Q: What is the target?

A: It is a Pcc1-like subunit of the KEOPS complex from Thermoplasmata, possibly just one domain of that protein. The binder is an antibody Fv. All structures and binding effects discussed here come from computation rather than measurement.

Q: The target sequence is: MKKIRINFLFNLQEDLKVVMKSLEPEIKKRIPKTTVKLDYKGGEMVLTITAKDTSSLRAACNSYLRWVDTALNVRRCFVKNQQF

The starting Fv is: VH: DVQLQESGPSLVKPSQTLSLTCSVTGDSHGGIVWSWIRKFPGNRLEYMGFVEVDGSTGYNPSLKSRISITRDTSKNQYYLDLNSVTTEDTATYYCANHPLDYWGQGTLVTVSA VL: DIVLTQSPATLSVTPGNSVSLSCRASQSILFLLHWYQQKSHESPRLLIKYADSLESGIPSRFSGSGSGTDFTLSINSVETEDFGMYFCQQRPSLTRTFGGGTKLEIK

Folding the sequences together gives this model.
């Protein structure tokens, strides 16, 4: 089994909330051959991914990092539109 | 869908080991973190501990010297062993996933001479 | 350890009326609080995650609010099937994961 722990620091609590709530449905879908755990610890969001091999681990990491980026980009687009 | 079922003895004598099994169906990926929780008479819930797919565990410090949570991934089974029980360990025992959104039916274990 | 204190311990209500249940944390837990219902002879059922996110399949009469240390579960127009225990839960810390519960009962 291969494991990675990714720590995310957010400057804004609302960004943290958006990301955590957006990730929950994706974690529930369960990527084959992987286990994903989402925690908050020491002021940081902690994403722990366990997979059977390095290839599965890399694929899962890339997928969840894209989801985090997408969630943050959608929020920033919404904030931009609200300025007027 | 994931389904969980607890099994084991309903009566255990003081000083013995309480041993329970959680059988999991519908988990085709084998990647779920599993927890044990108990509910005492009087409706207090206590989180006991968990086991991850790689065998890593975390235990409630109040139980740490007495508790063991293990797994057999080939059978999709998860086990609770609680040593040296007393009547204060009488409770309904549940297995559940992390983050506690799927719970088993629960099994009442009475500790009595 | 962060302690979750639920109040009241027992809440009596006539069906059709609305109620609010309180959960207070001894230190800020941000929005990281979840609510469970447990009816007699049933297993706990997740109602709300992250203070205000209603789980799939839970009736819309349930809602959650709050952040930091003060959290509220609201039930608009209580139905007879809603009576039972309600627990708040912080992320598992291996100790003090659950509040002491509120019993919702018929008046």

Where is the site?

A: It spans a helical stretch from Q13 to K28, the loop residue R30, and strands carrying K3, R5 and T34 through K41. Lysines and arginines are plentiful, alongside the acidic E24 and D39 and the hydrophobic L16, M20 and Y40. Numbering runs sequentially along each chain, not by an antibody scheme. Binder residues are marked VH or VL, and unmarked ones belong to the target. Each round is compared with the running best, initially the starting Fv.

Q: What does VL S53R, in CDR-L2, do?

A: It is predicted to destabilize the complex severely. The serine hydrogen-bonds to target K21, whereas the arginine variant cannot be placed reliably on the target. A long, positive side chain probably fits poorly beside that lysine. The serine stays.

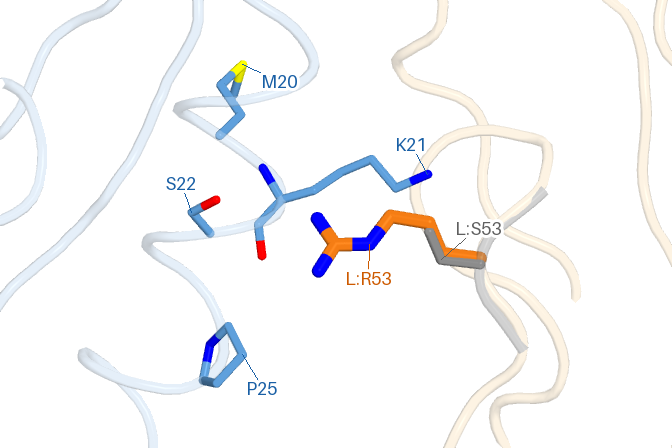
VL S53R overlaid on the earlier pose near target M20, K21, S22 and P25, with the old side chain gray, the new one orange and target residues blue. Throughout, dashed lines are the polar contacts of just the one model drawn; the text goes by what most predictions agree on, which may be fewer bonds.

Q: And its neighbor, VL D52T?

A: A large destabilization is predicted. The aspartate forms salt bridges with K17 and K21 on the target helix, and with threonine the binding arrangement becomes uncertain. A neutral hydroxyl presumably cannot replace a negative charge between lysines, so the mutation is dropped.

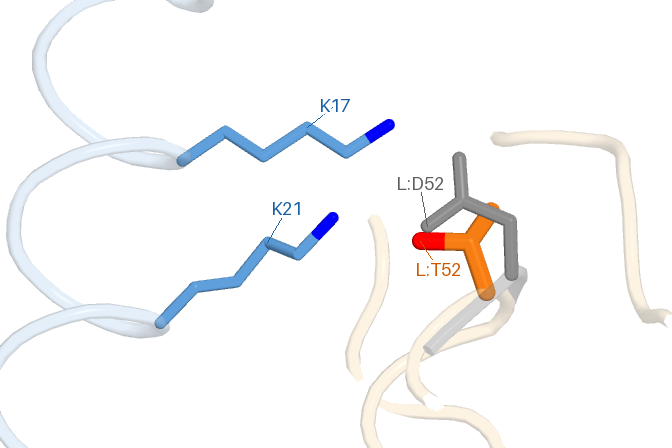
VL D52T overlaid on the earlier pose, with target K17 and K21.

Q: How does VL F31L fare in CDR-L1?

A: This mutation is predicted to destabilize the complex greatly. The phenylalanine rests against target Q13, L16, K17 and M20, while the leucine variant has no dependable placement. Leucine is hydrophobic too, but it may lack the broad, flat surface needed to cover this part of the helix. Phenylalanine is retained.

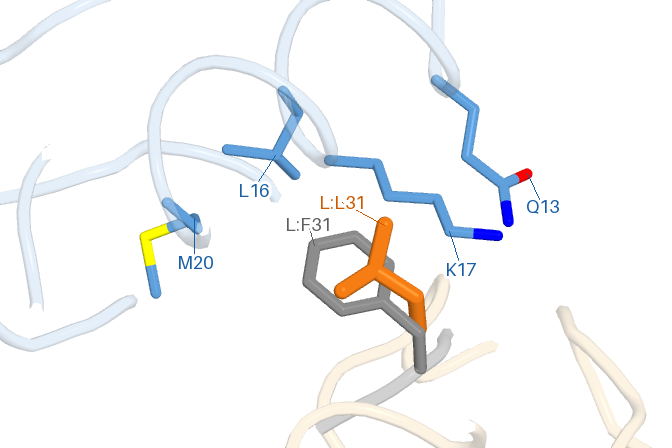
VL F31L with target Q13, L16, K17 and M20.

Q: What about VL L30D, in the same loop?

A: The complex is predicted to be far less stable. The leucine lies against target Q13 and Y40, and the aspartate leaves the fit unresolved. Although the site is rich in positive charge, this spot seems to call for nonpolar contact, and burying a carboxylate is costly. The running best is unchanged.

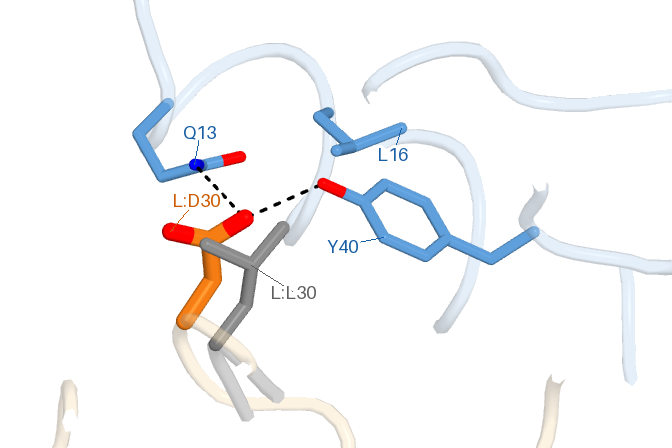
VL L30D with target Q13, L16 and Y40.

Q: What happens with VH E52H, in CDR-H2?

A: It is predicted to destabilize the complex sharply. The glutamate pairs with K3 and K37 on the target strands; with histidine, no trustworthy binding geometry emerges. Histidine is mostly neutral, so the loss of charge pairing is the likely cause. Glutamate remains.

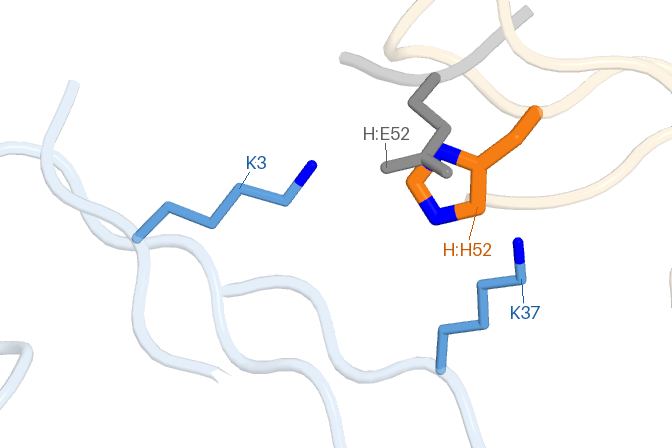
VH E52H with target K3 and K37.

Q: How does VL L32R, in CDR-L1, compare?

A: Here the prediction is a major destabilization. The leucine nestles against target M20 and Y40, and the arginine variant's position on the target is unclear. Arginine probably matches those hydrophobic partners poorly in both shape and polarity. It is not adopted.

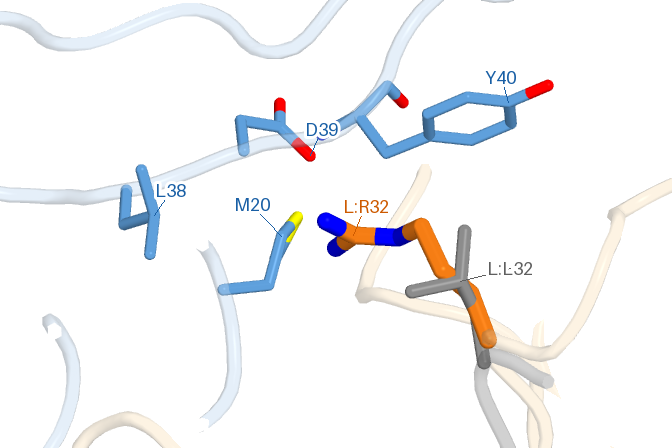
VL L32R with target M20, L38, D39 and Y40.

Q: What follows from VH D54W, in CDR-H2?

A: Tryptophan is predicted to destabilize the complex heavily. The aspartate touches target M1 and makes a salt bridge with K3, but the variant cannot be positioned with any certainty. Lost charge, added bulk or both could be responsible. The aspartate is kept.

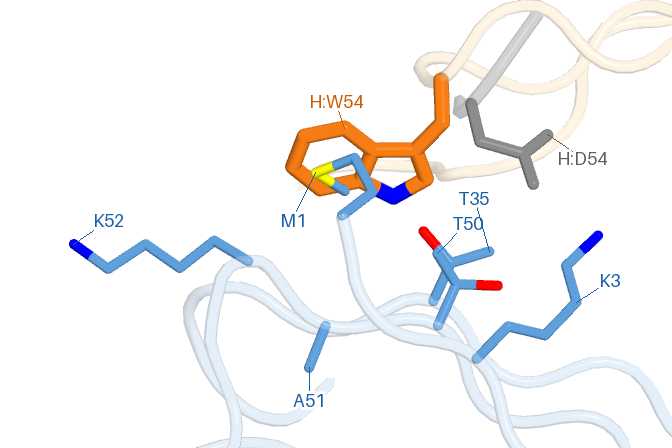
VH D54W overlaid on the earlier pose, with target M1, K3, T35, T50, A51 and K52.

Q: And VL Y50R, in CDR-L2?

A: That is predicted to leave the complex much less stable. The tyrosine lies along target M20, K21 and E24 and hydrogen-bonds to E24. Arginine could in principle pair with that glutamate, yet it yields no convincing arrangement. Losing the ring and bringing positive charge toward K21 may outweigh any attraction. Tyrosine stays.

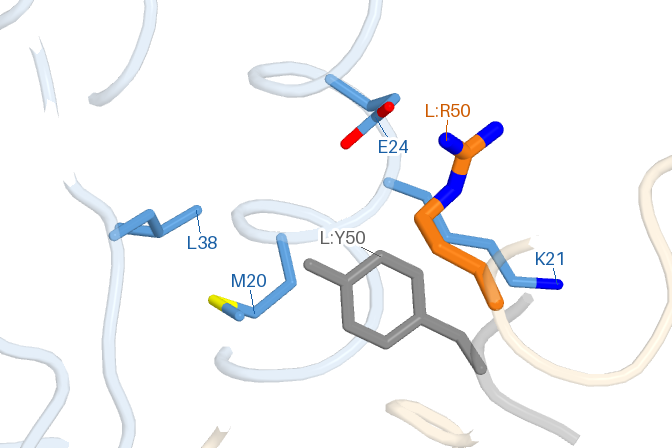
VL Y50R with target M20, K21, E24 and L38.

Q: What does VH G58L do in CDR-H2?

A: It is predicted to stabilize the complex. Neither glycine nor leucine makes lasting contact with the target, although VH E52 now also presses against target K37. Leucine might steady the loop, since glycine is unusually flexible, but the contacts do not establish that. This variant becomes the running best.

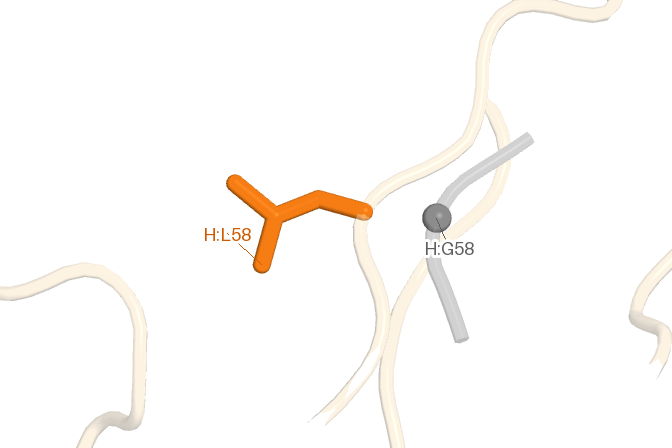
VH G58L, with no target residue close enough to be drawn.

Q: What about VH S56D, on that background?

A: The mutation is predicted to stabilize the complex further. The serine only grazes target K3, whereas the aspartate forms salt bridges with K3 and R5. VH E52 also gains a salt bridge with R5. The added negative charge appears to complement this basic strand, so the running best now carries VH G58L and VH S56D.

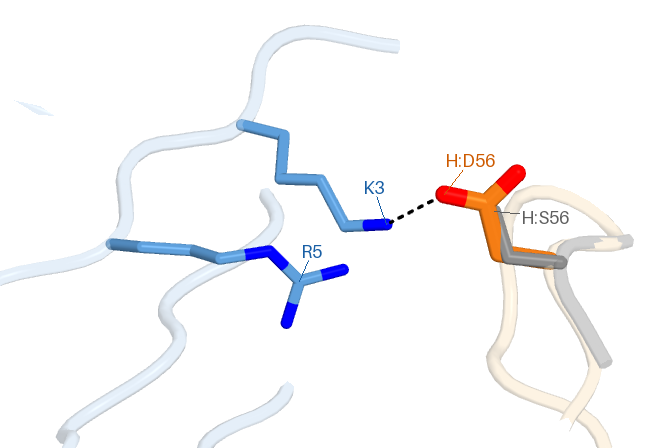
VH S56D with target K3 and R5.

Q: How does VL F31L fare with those mutations in place?

A: Again it is predicted to destabilize the complex greatly. In this background the phenylalanine contacts target Q13, L16 and K17, and leucine once more leaves the placement in doubt. The VH changes do not seem to compensate for losing the ring, which is retained.

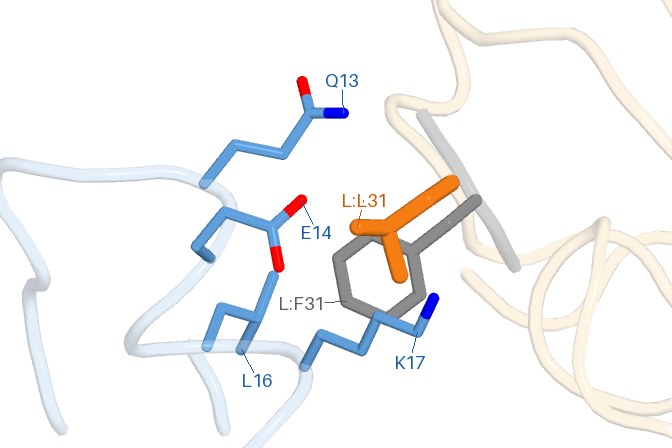
VL F31L with target Q13, E14, L16 and K17.

Q: What is the effect of VH E52Q?

A: A severe destabilization is predicted. The glutamate now pairs with target K3, R5 and K37 and also leans on K37, while the glutamine variant has no reliable fit. Glutamine is nearly the same size and shape, which points to the negative charge as the important feature. The mutation is set aside.

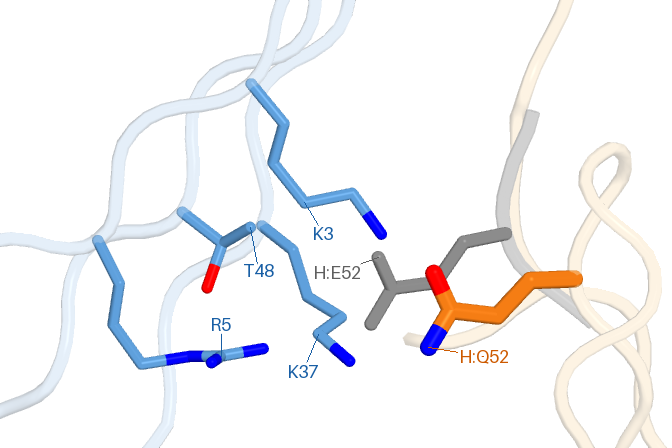
VH E52Q with target K3, R5, K37 and T48.

Q: And VL S53K?

A: Lysine is predicted to destabilize the complex drastically. The serine's hydrogen bond to target K21 gives way to an uncertain binding arrangement. Like arginine, lysine is both long and positive, so crowding and repulsion cannot be told apart as causes. The running best keeps serine.

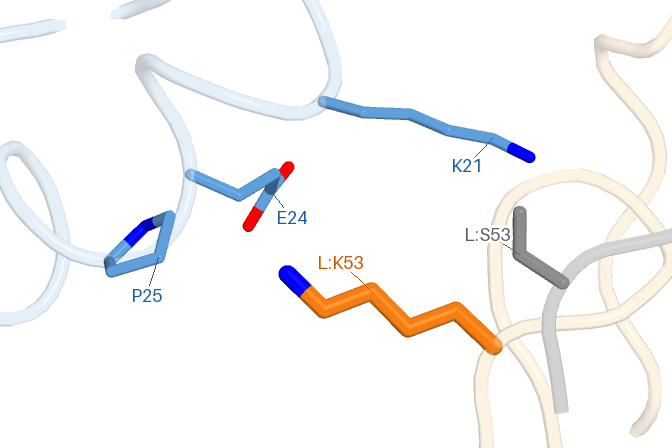
VL S53K with target K21, E24 and P25.

Q: What comes of VH E52F?

A: The complex is predicted to lose a great deal of stability. Phenylalanine cannot reproduce the glutamate's salt bridges with target K3, R5 and K37, and no credible placement emerges. Histidine, glutamine and phenylalanine differ in shape but all lack negative charge, the simplest explanation for their shared outcome. Glutamate stays.

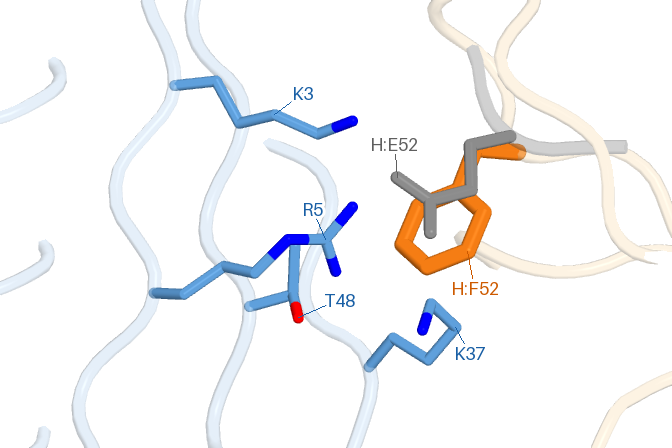
VH E52F overlaid on the earlier pose, with target K3, R5, K37 and T48.

Q: How does VH I32W do in CDR-H1?

A: It is predicted to leave the stability of the complex about the same. Isoleucine rests against target R30, and tryptophan reaches K28 as well. There seems to be room for a large ring, but extra contact with a flexible side chain may be worth little. The running best keeps isoleucine.

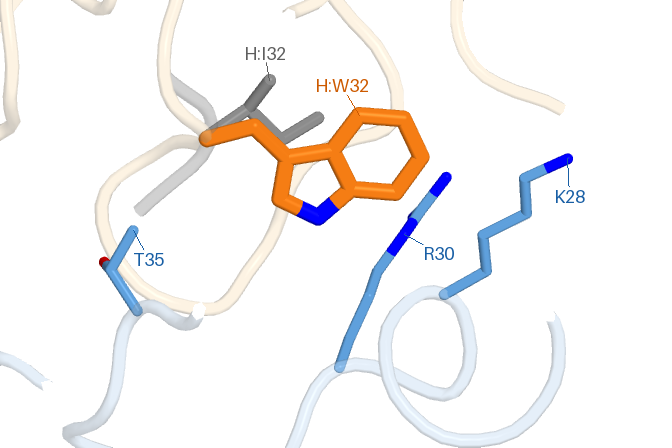
VH I32W with target K28, R30 and T35.

Q: What about VL P92F, in CDR-L3?

A: This mutation is predicted to stabilize the complex. Both proline and phenylalanine sit against target Y40, and the gain comes even though VH H29 loses contact with target R30. The aromatic ring may meet the tyrosine better, or removing proline may relax the loop; the contacts alone do not decide it. VL P92F joins the running best.

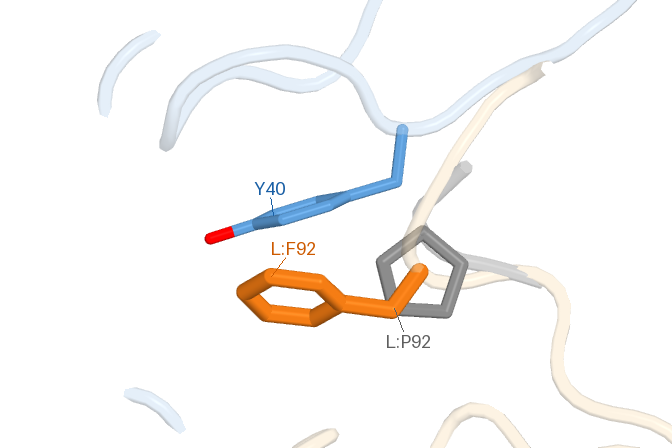
VL P92F with target Y40.

Q: And VL L32V?

A: Valine is predicted to destabilize the complex by a wide margin. It still touches target Y40 but no longer reaches M20, and the framework residue VL S67 loses its hydrogen bond to target Q13. Taken with the arginine result, this suggests that the position needs both nonpolar character and enough length. Leucine is kept.

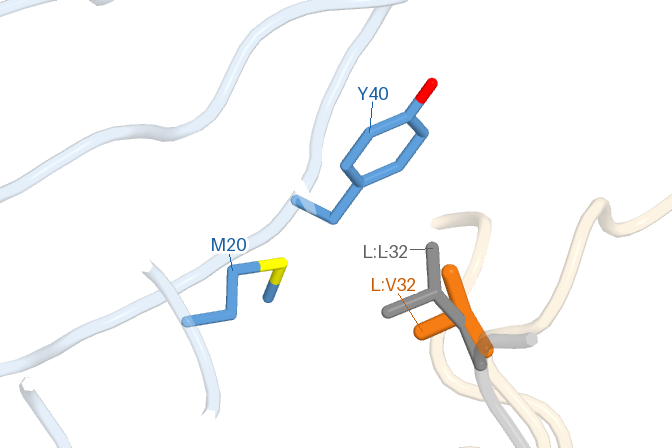
VL L32V with target M20 and Y40.

Q: Which design is best overall?

A: The one combining VH G58L, VH S56D and VL P92F. It is predicted to form a far more stable complex than the starting Fv, with a confidently modelled interface.

Its sequence is: VH: DVQLQESGPSLVKPSQTLSLTCSVTGDSHGGIVWSWIRKFPGNRLEYMGFVEVDGDTLYNPSLKSRISITRDTSKNQYYLDLNSVTTEDTATYYCANHPLDYWGQGTLVTVSA VL: DIVLTQSPATLSVTPGNSVSLSCRASQSILFLLHWYQQKSHESPRLLIKYADSLESGIPSRFSGSGSGTDFTLSINSVETEDFGMYFCQQRFSLTRTFGGGTKLEIK

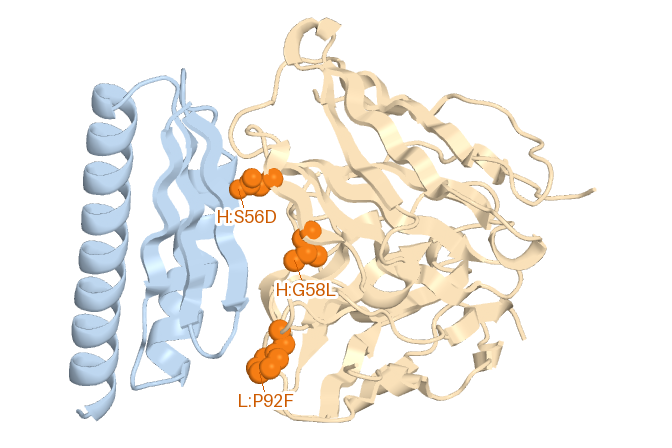
The whole final complex, with the target pale blue, the binder pale orange and side chains that differ from the start shown as orange spheres.

Q: What does this target want from a binder?

A: The predictions favor negative charge facing its basic patches. VH E52, VH D54 and VH D56 gather around the strand residues K3, R5 and K37, while VL D52 meets K17 and K21 on the helix. VH D101 and VL E55 pair with target K28, and VL K49 and VL R96 answer the acidic E24 and D39, though none of those binder positions is tested by mutation.

Across target L16, M20 and Y40, the predictions favor well-fitted hydrophobic side chains: leucine at VL 30 and VL 32, phenylalanine at VL 31 and VL 92, and tyrosine at VL 50, whose hydroxyl can also bond to target E24. A small polar residue suits VL 53. Leucine is preferred to glycine at VH 58, apparently indirectly, while extra bulk at VH 32 brings no clear benefit.

The predictions argue against removing the acids at VH 52, VH 54 or VL 52, placing long positive side chains near target K21, putting charge into the hydrophobic patch, or shrinking VL F31 or VL L32.